Student: What is the starting design, and how does it sit on its target?

Tutor: It is a helical minibinder against a porin family protein from Mucilaginibacter.

Target sequence: MKNLILSCAVAFAAVLGFTTKTNAQSKTSIGVKAGLTYMTLGAASSNGISINYDFRPGFQGGIFIETPISESVSFAPQLLYTQKGGNAAATISGVTFDAKTQVNYIDLPVLFGFKANPKLSFYVGPQASFLMSQKTVVTVTGLGTNTDTKTDDLKKVAVGGNLGAGYTITDKVGVNLHYAFDFGHAAKSNADTGERNSGFALTLGVKF

Starting binder: QKKKKKVSDKQATKFMILIKDHGVDPDDASDEFLEKIIEILENFEKEYGEELSPKTRSLLKKLLSELKEVLEKRRRKRQ

Predicted starting complex, target first:
């Protein structure tokens, strides 16, 4: 855990130092981005039986840096606030159990960009995610609604992957579509259902 | 004369996993909430239990036992 956080922080710091030395051949871009997420908790299981969570909408926003390494390759670290989670519901005998979960993270994607043409780039790399908060709302037919915000059973740090595409609309404005996923489960206990965060983000970015 | 509705093994399984994952918190769930969940599951087992897969029926019985044990433990603490 500590080594993974340090590795991401060192990679981010190294990019910042590297970009200041390459200014004569290429130009670093810095900006902000914001948009919508569509995330799930994936499969949940108990006693060898599993179910899938539905995707849940949310928001993402933060800062990005992109510095060319070559004519077609860039280094693109980001620091984002991301709403994740998932929804699930089931009905038996006219009774519906509905669970809506939002889990909020600070994401640190450390991406490499590959320019396909002047307007289109693809991105891939690892991502670290740091837990900020959660909210789970349970509704049962005839029994009302209950809300839980405890994080005691959730991991503070998750590691995963991120891949996506960016399209340049103007010199300063772009649209991005990314898919991100955690390698490990969100919960601390191996007796729990084994949910993993994954899903999509569609954002607009503005360079300074 | 009343039509018996078709049972979905997937929905029953999902319902029980959601209860297990979200439905009971020792600090939050009231005895009345747990009693109602138990009643719903018991009625479902009585009406449709033989239509469930063996694995799903086993999960149902295990979940009912766990919920009843939680309630029994709470009642002993109050006495």
């Amino acid at each position: 855990m500590k080594n993974l956080i340090l590795s991401c922080a060192v990679a981010f710091a190294a990019v910042l130092g590297f970009t200041t030395k390459t200014n004569a051949q290429s130009k670093t871009s810095i900006g902000v981005k914001a948009g919508l997420t569509y995330m799930t908790l994936g499969a949940a299981s108990s006693n060898g039986i599993s179910i899938n969570y539905d995707f849940r909408p949310g928001f993402q926003g933060g800062i990005f840096i992109e510095t060319p390494i070559s004519e077609s390759v860039s280094f693109a670290p980001q620091l984002l606030y991301t709403q994740k989670g998932g929804n699930a519901a089931a009905t038996i005998s006219g009774v519906t159990f509905d669970a809506k979960t939002q889990v909020n993270y600070i994401d640190l994607p450390v991406l490499f960009g590959f320019k396909a043409n002047p307007k289109l780039s693809f991105y891939v790399g690892p991502q670290a995610s740091f837990l900020m908060s959660q909210k789970t709302v349970v509704t049962v037919t005839g029994l009302g609604t209950n809300t839980d915000t405890k994080t005691d059973d959730l991991k503070k740090v998750a590691v995963g992957g991120n891949l996506g595409a960016g399209y340049t609309i103007t010199d300063k404005v772009g649209v991005n579509l990314h898919y991100a996923f955690d390698f490990g489960h969100a919960a601390k206990s191996n007796a729990d259902t084994g949910e993993r965060n994954s899903g999509f983000a569609l954002t607009l970015g503005v360079k300074f | 004369q009343k039509k018996k509705k078709k049972v979905s093994d997937k929905q029953a399984t999902k319902f029980m996993i959601l209860i297990k994952d979200h439905g009971v918190d020792p600090d939050d769930a009231s005895d009345e909430f747990l009693e109602k969940i138990i009643e719903i599951l018991e009625n479902f087992e009585k009406e449709y239990g033989e239509e469930l897969s063996p694995k799903t029926r086993s999960l149902l019985k295990k979940l009912l036992s766990e919920l009843k044990e939680v309630l029994e433990k709470r009642r002993r603490k109050r006495q």

All structures and binding effects here are inferred by computation, not observed. The binder's first helix lies across the target's strands, with Phe15, Leu18 and His22 around target Phe97. The following loop approaches target Asp148 and Lys150, the second helix meets target Ile92, Val95, Val140 and Leu143, and the third reaches target Asn47 and Ile49.

Student: What is your verdict on F15V with L18A: a help, a hindrance, or neither?

Tutor: A large predicted hindrance. Binder Phe15 covers target Ala90, Ile92, Val95 and Phe97, while Leu18 meets target Tyr53, Ala88, Ala89 and Phe97. The mutant has no reliable placement. Shrinking both probably hollows out a hydrophobic patch, though their shares cannot be separated.

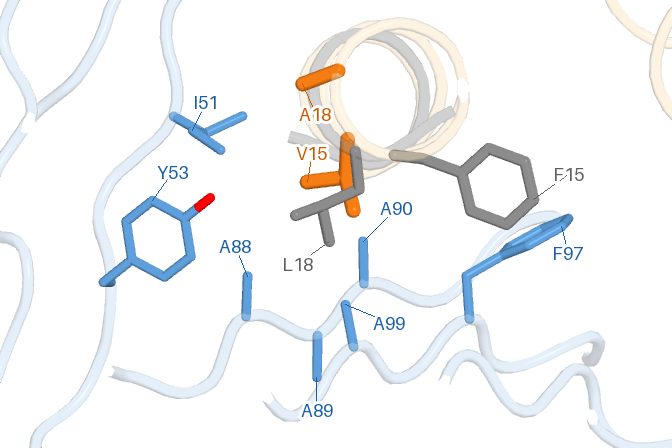
F15V and L18A near target Tyr53, Ala90 and Phe97, with old side chains gray, new ones orange and target residues blue. Only one of the repeated predictions is pictured each time, with dashes for its possible hydrogen bonds; the text follows the consensus of the predictions, so the two can differ.

Student: Would the binder bind better or worse after I37T?

Tutor: Far worse, the prediction says. Ile37, on the binder's second helix, rests against target Leu143, and with threonine no dependable pose emerges. A smaller, polar side chain presumably suits that greasy spot poorly.

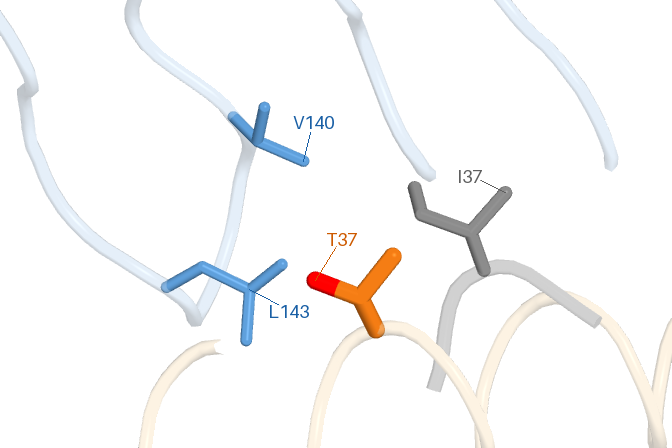
I37T beside target Val140 and Leu143.

Student: Does F15I with I37T enhance binding?

Tutor: No, it sharply reduces predicted binding, again leaving the pose uncertain. Isoleucine lacks the broad ring that binder Phe15 spreads over target Ile92, Val95 and Phe97. But I37T is already damaging alone, so this says little about F15I.

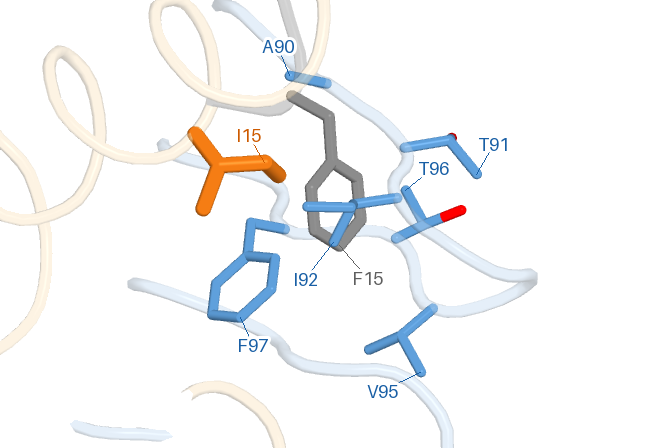
F15I near target Ile92, Val95 and Phe97.

Student: Suppose someone swapped in K14H. Would that be an upgrade?

Tutor: No, a steep predicted downgrade. Lys14, on the binder's first helix, stretches along target Ile51, Ala88, Ala89 and Ala90 and hydrogen-bonds to the Ala89 backbone. Histidine keeps Ile51 but bonds to the target's Ser50 backbone instead, and binder Gln11 loses its hold on target Ala90 and Thr91. Lysine's reach seems to matter.

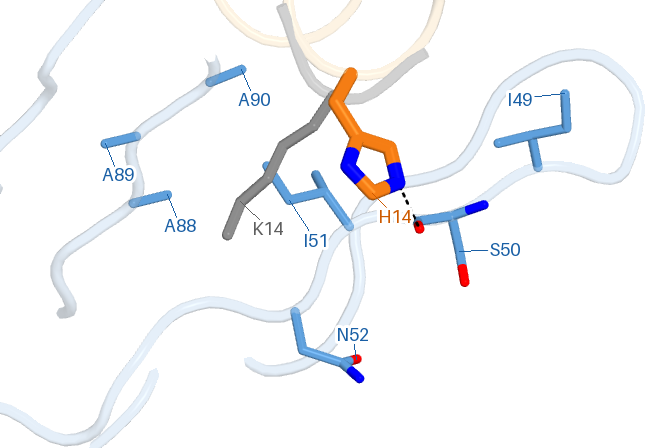
K14H among target Ser50, Ile51 and Ala89.

Student: How does K14Q with I17F compare with the current lead?

Tutor: It falls short in predicted affinity. Binder Phe17 extends beyond target Ile51 to Ala44, Ser45, Ile49 and Ser50. Gln14, however, retains only target Ile51, and Gln11 again lets go. The resemblance to K14H suggests that losing lysine is costly, though neither replacement is isolated.

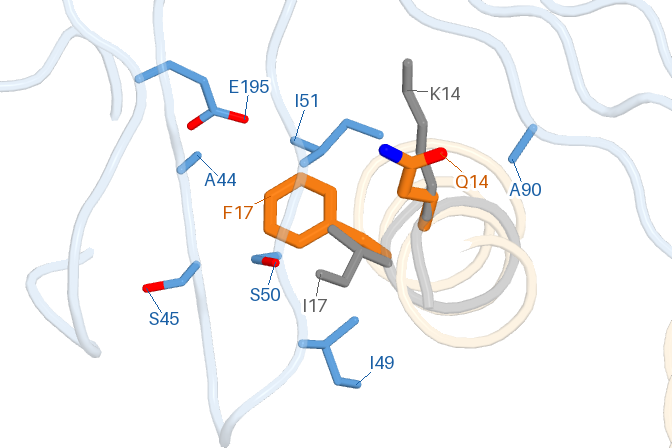
K14Q and I17F near target Ala44, Ile51 and Ala90.

Student: If the current lead acquires I19V, which way does binding move?

Tutor: Upward, by prediction, and this mutant becomes the current lead. Either side chain touches target Phe97 from the binder's first helix. Valine is a carbon smaller and may fit more comfortably, but the contacts do not explain the gain.

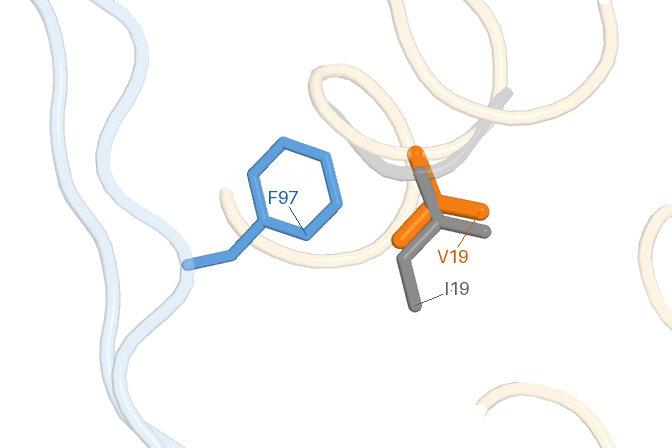
I19V beside target Phe97.

Student: Is F33L with I37M a help, a hindrance, or neither?

Tutor: A hindrance in the model. On the binder's second helix, Leu33 keeps target Leu143 but gives up Val140, while Met37 moves from target Leu143 to Phe97. Binder Leu18 and Asp21 also lose target Tyr53. Staying hydrophobic is apparently not enough without the matching shape.

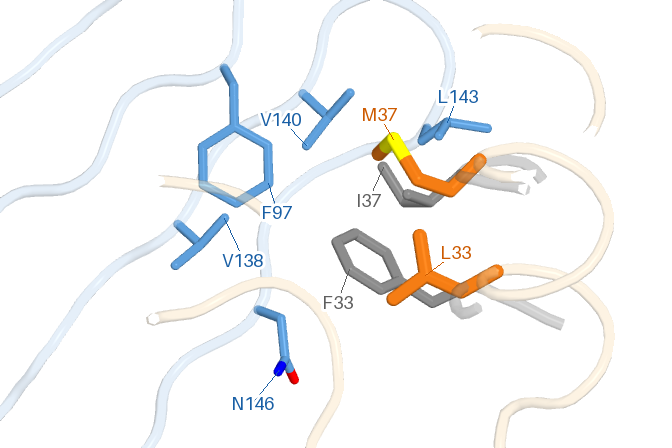
F33L and I37M near target Phe97, Val140 and Leu143.

Student: Would binding be better or worse after K20D with F44W?

Tutor: Much worse, as computed. Binder position 20 exchanges a packing contact with target Ser46 for a hydrogen bond, and Trp44 meets target Ile92 just as phenylalanine does. The charge reversal or the bulkier ring could be responsible; the contacts give no clear reason.

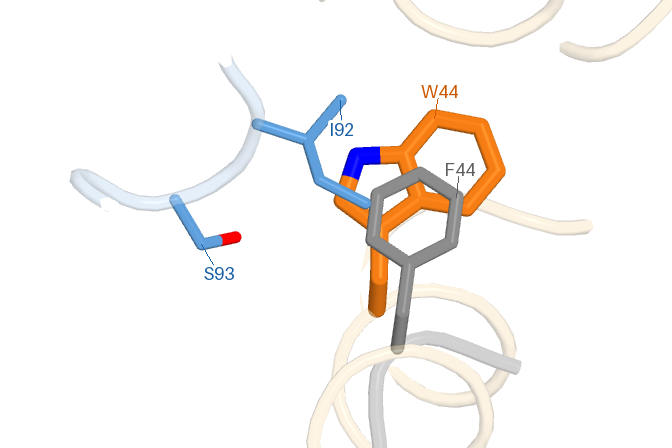
F44W beside target Ile92 and Ser93.

Student: Does Q11W with K62S enhance binding?

Tutor: No, modelled binding drops greatly. Binder Trp11 still touches target Ala90 but lacks glutamine's hydrogen bond to the Thr91 backbone. On the third helix, Ser62 gives up only a fleeting contact with target Asn47, and elsewhere Leu18 loses target Tyr53. The missing bond is a plausible cause, unproven by this pair.

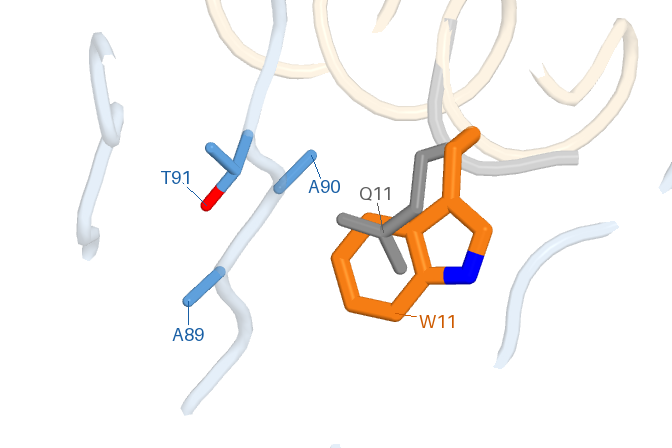
Q11W near target Ala90 and Thr91.

Student: Would swapping in H22N be an upgrade?

Tutor: No, a major downgrade in expected binding. Binder His22 hydrogen-bonds to target Tyr53 and nestles against Phe97, Ala99 and Val138. Asparagine keeps Phe97 and Ala99 only, and binder Gln11 and Lys14 slip off target Ala90. Histidine's ring probably supplies bulk and a polar partner together.

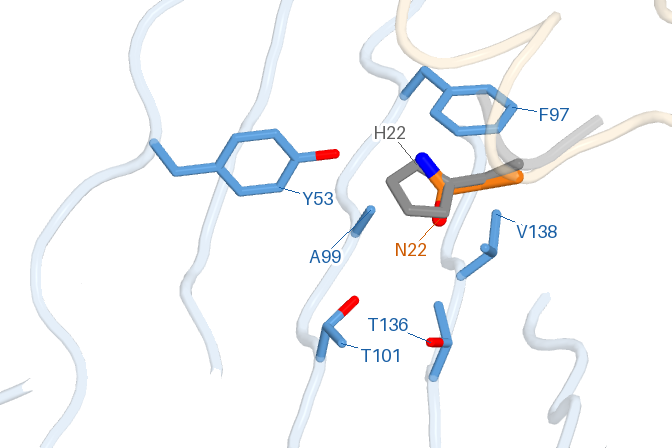
H22N among target Tyr53, Phe97, Ala99 and Val138.

Student: How does P26M with D28N compare with the current lead?

Tutor: It outperforms it in predicted affinity, and both replacements carry forward. In the binder's loop, Pro26 has no lasting target contact, whereas Met26 lies against target Val138, Asn146, Thr147 and Asp148, and its backbone bonds to Lys150. Asn28 removes a negative charge beside target Asp148, and binder Asp27 gains a backbone-to-backbone bond with target Thr147. Added packing, a freer backbone and less repulsion could all contribute.

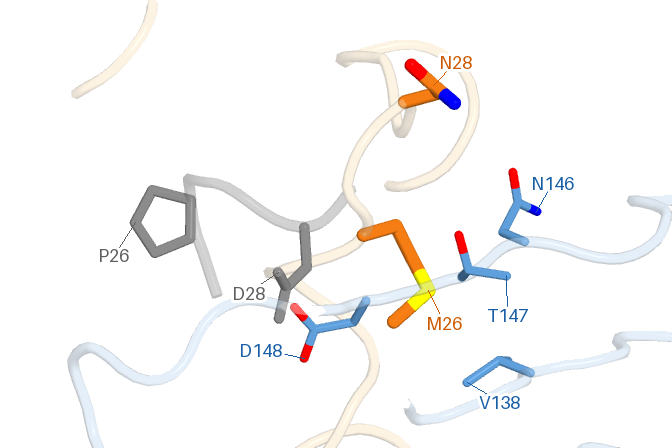
P26M and D28N near target Val138, Asn146, Thr147 and Asp148, with the old binder laid onto the new pose.

Student: If the current lead acquires I17F and D27K, where does binding go?

Tutor: Downward, most likely. Binder Phe17 adds target Ser46 to its contacts, but Asp27's salt bridge with target Lys150 and hydrogen bonds with Thr147 and Thr149 disappear. Lys27 only grazes that like-charged lysine, and the first helix loses contacts with target Tyr53 and Thr193. Disrupting the loop's polar network is the likelier cause.

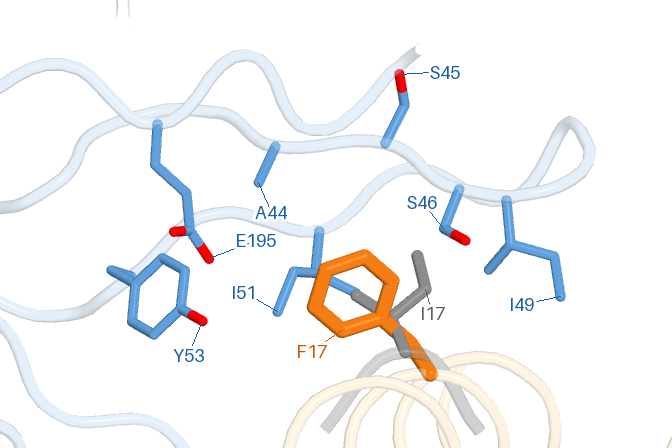
I17F near target Ala44, Ser45, Ser46 and Ile51.

Student: What is your verdict on Q11W alone?

Tutor: A severe hindrance, according to the prediction, with no trustworthy pose. So tryptophan does harm without K62S. Binder Gln11's slim amide bonds to the target's Thr91 backbone beside Ala90, a job a bulky ring seems unable to do.

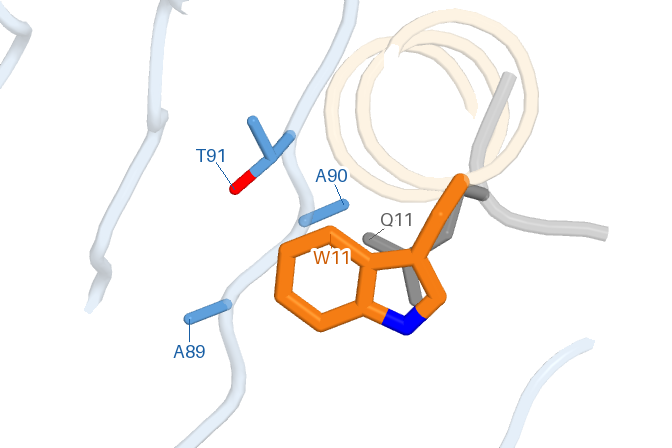
Q11W near target Ala90 and Thr91, with the mutant laid onto the earlier design's pose.

Student: Would the binder do better or worse with I37V and L41M?

Tutor: Worse, in the model. In the current lead, Ile37 reaches target Phe97, Val140 and Leu143; valine merely brushes Leu143. Binder Met41 loses leucine's faint contact with target Ile92, and first-helix contacts shift. As with threonine, position 37 may be underfilled, although L41M could contribute.

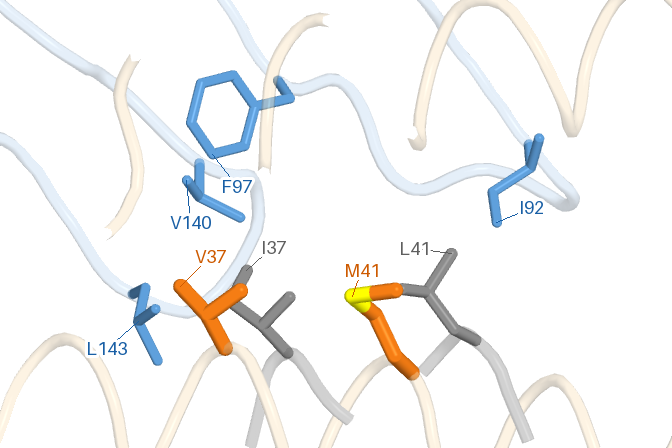
I37V and L41M near target Ile92, Phe97, Val140 and Leu143.

Student: Does K55A enhance binding?

Tutor: No, predicted binding is about unaltered, and the current lead stays. Alanine on the binder's third helix still touches target Ile49, though binder Lys20 loses target Thr193. Lysine's length and charge appear dispensable at position 55.

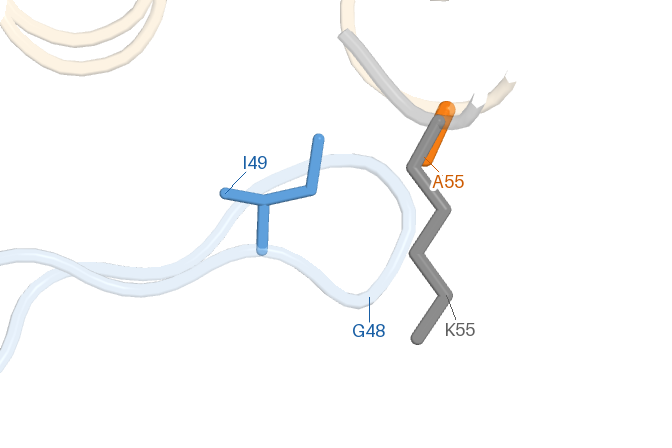
K55A beside target Gly48 and Ile49.

Student: Suppose someone swapped in I17F with D21R. An upgrade?

Tutor: Yes, a predicted upgrade, and this becomes the current lead. Binder Asp21 hydrogen-bonds to target Tyr53 and Thr193 but sits near negatively charged Glu195. Arginine trades those bonds for a salt bridge with Glu195, while Phe17 covers target Ala44, Ser45, Ser46 and Ile51. Turning repulsion into attraction is an appealing explanation, especially as the earlier I17F pairs fare worse, but neither replacement appears alone.

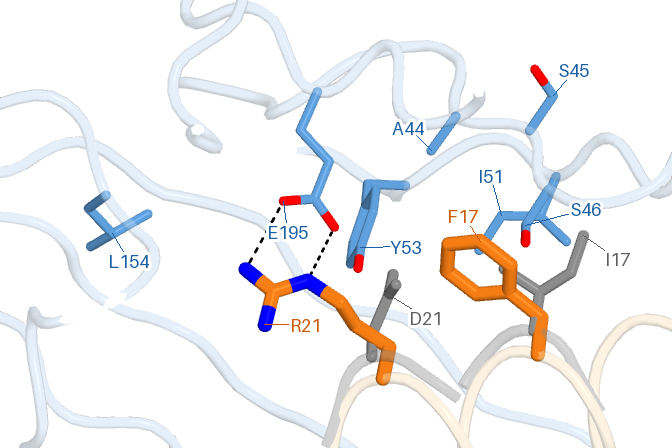
I17F and D21R near target Ser46, Ile51, Tyr53 and Glu195.

Student: How does M16S with K62G compare with the current lead?

Tutor: It matches it closely in computed affinity and is not kept. Binder Met16 only skims target Ile49, as Lys62 does target Asn47, and neither replacement makes lasting contact. Binder Asp27 and Lys55 gain hydrogen bonds to target Thr147 and Gly48, without evident benefit. Both replaced positions look peripheral.

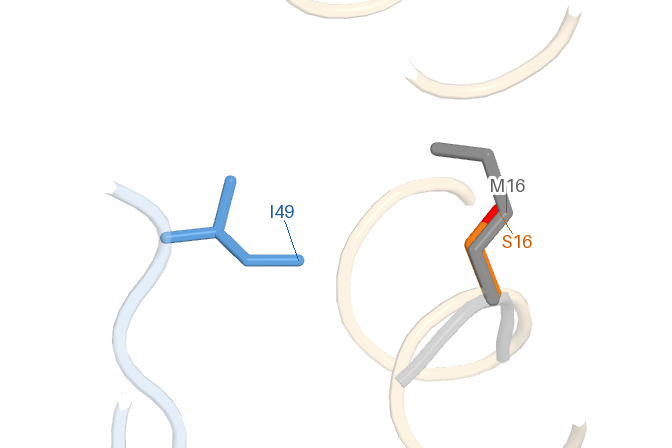
M16S beside target Ile49.

Student: Which design comes out best overall?

Tutor: The one carrying I17F, I19V, D21R, P26M and D28N. It is predicted to bind far better than the start, with a confidently modelled interface.

Final binder: QKKKKKVSDKQATKFMFLVKRHGVDMDNASDEFLEKIIEILENFEKEYGEELSPKTRSLLKKLLSELKEVLEKRRRKRQ

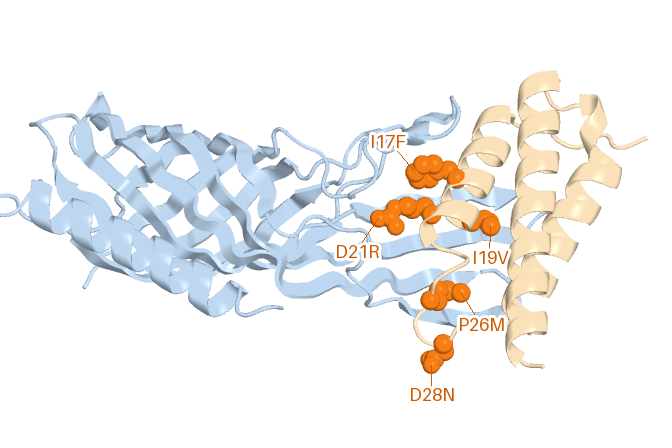
The final complex, target pale blue and binder pale orange, with side chains that differ from the start as orange spheres.

Student: So what does this target want from a binder?

Tutor: The predictions favor hydrophobic coverage around target Phe97, Val140 and Leu143: binder Phe15, Leu18, Phe33 and Ile37, with the smaller valine at 19. Of the first four, only Ile37 is probed alone. They also favor precisely placed polar groups, with Gln11 and Lys14 bonding to the target's backbone and His22 to target Tyr53.

Around that core, the favored combinations are Phe17 over target Ile51 with Arg21 facing target Glu195, and Met26 against target Val138 with neutral Asn28, keeping Asp27 by target Lys150. Binder positions 16, 55 and 62 seem tolerant.

The predictions argue against tryptophan at 11, shorter side chains at 14 or 22, and a smaller or polar one at 37. On evidence from paired replacements only, they also discourage shrinking 15 and 18, lysine at 27, and combining Asp20 with Trp44.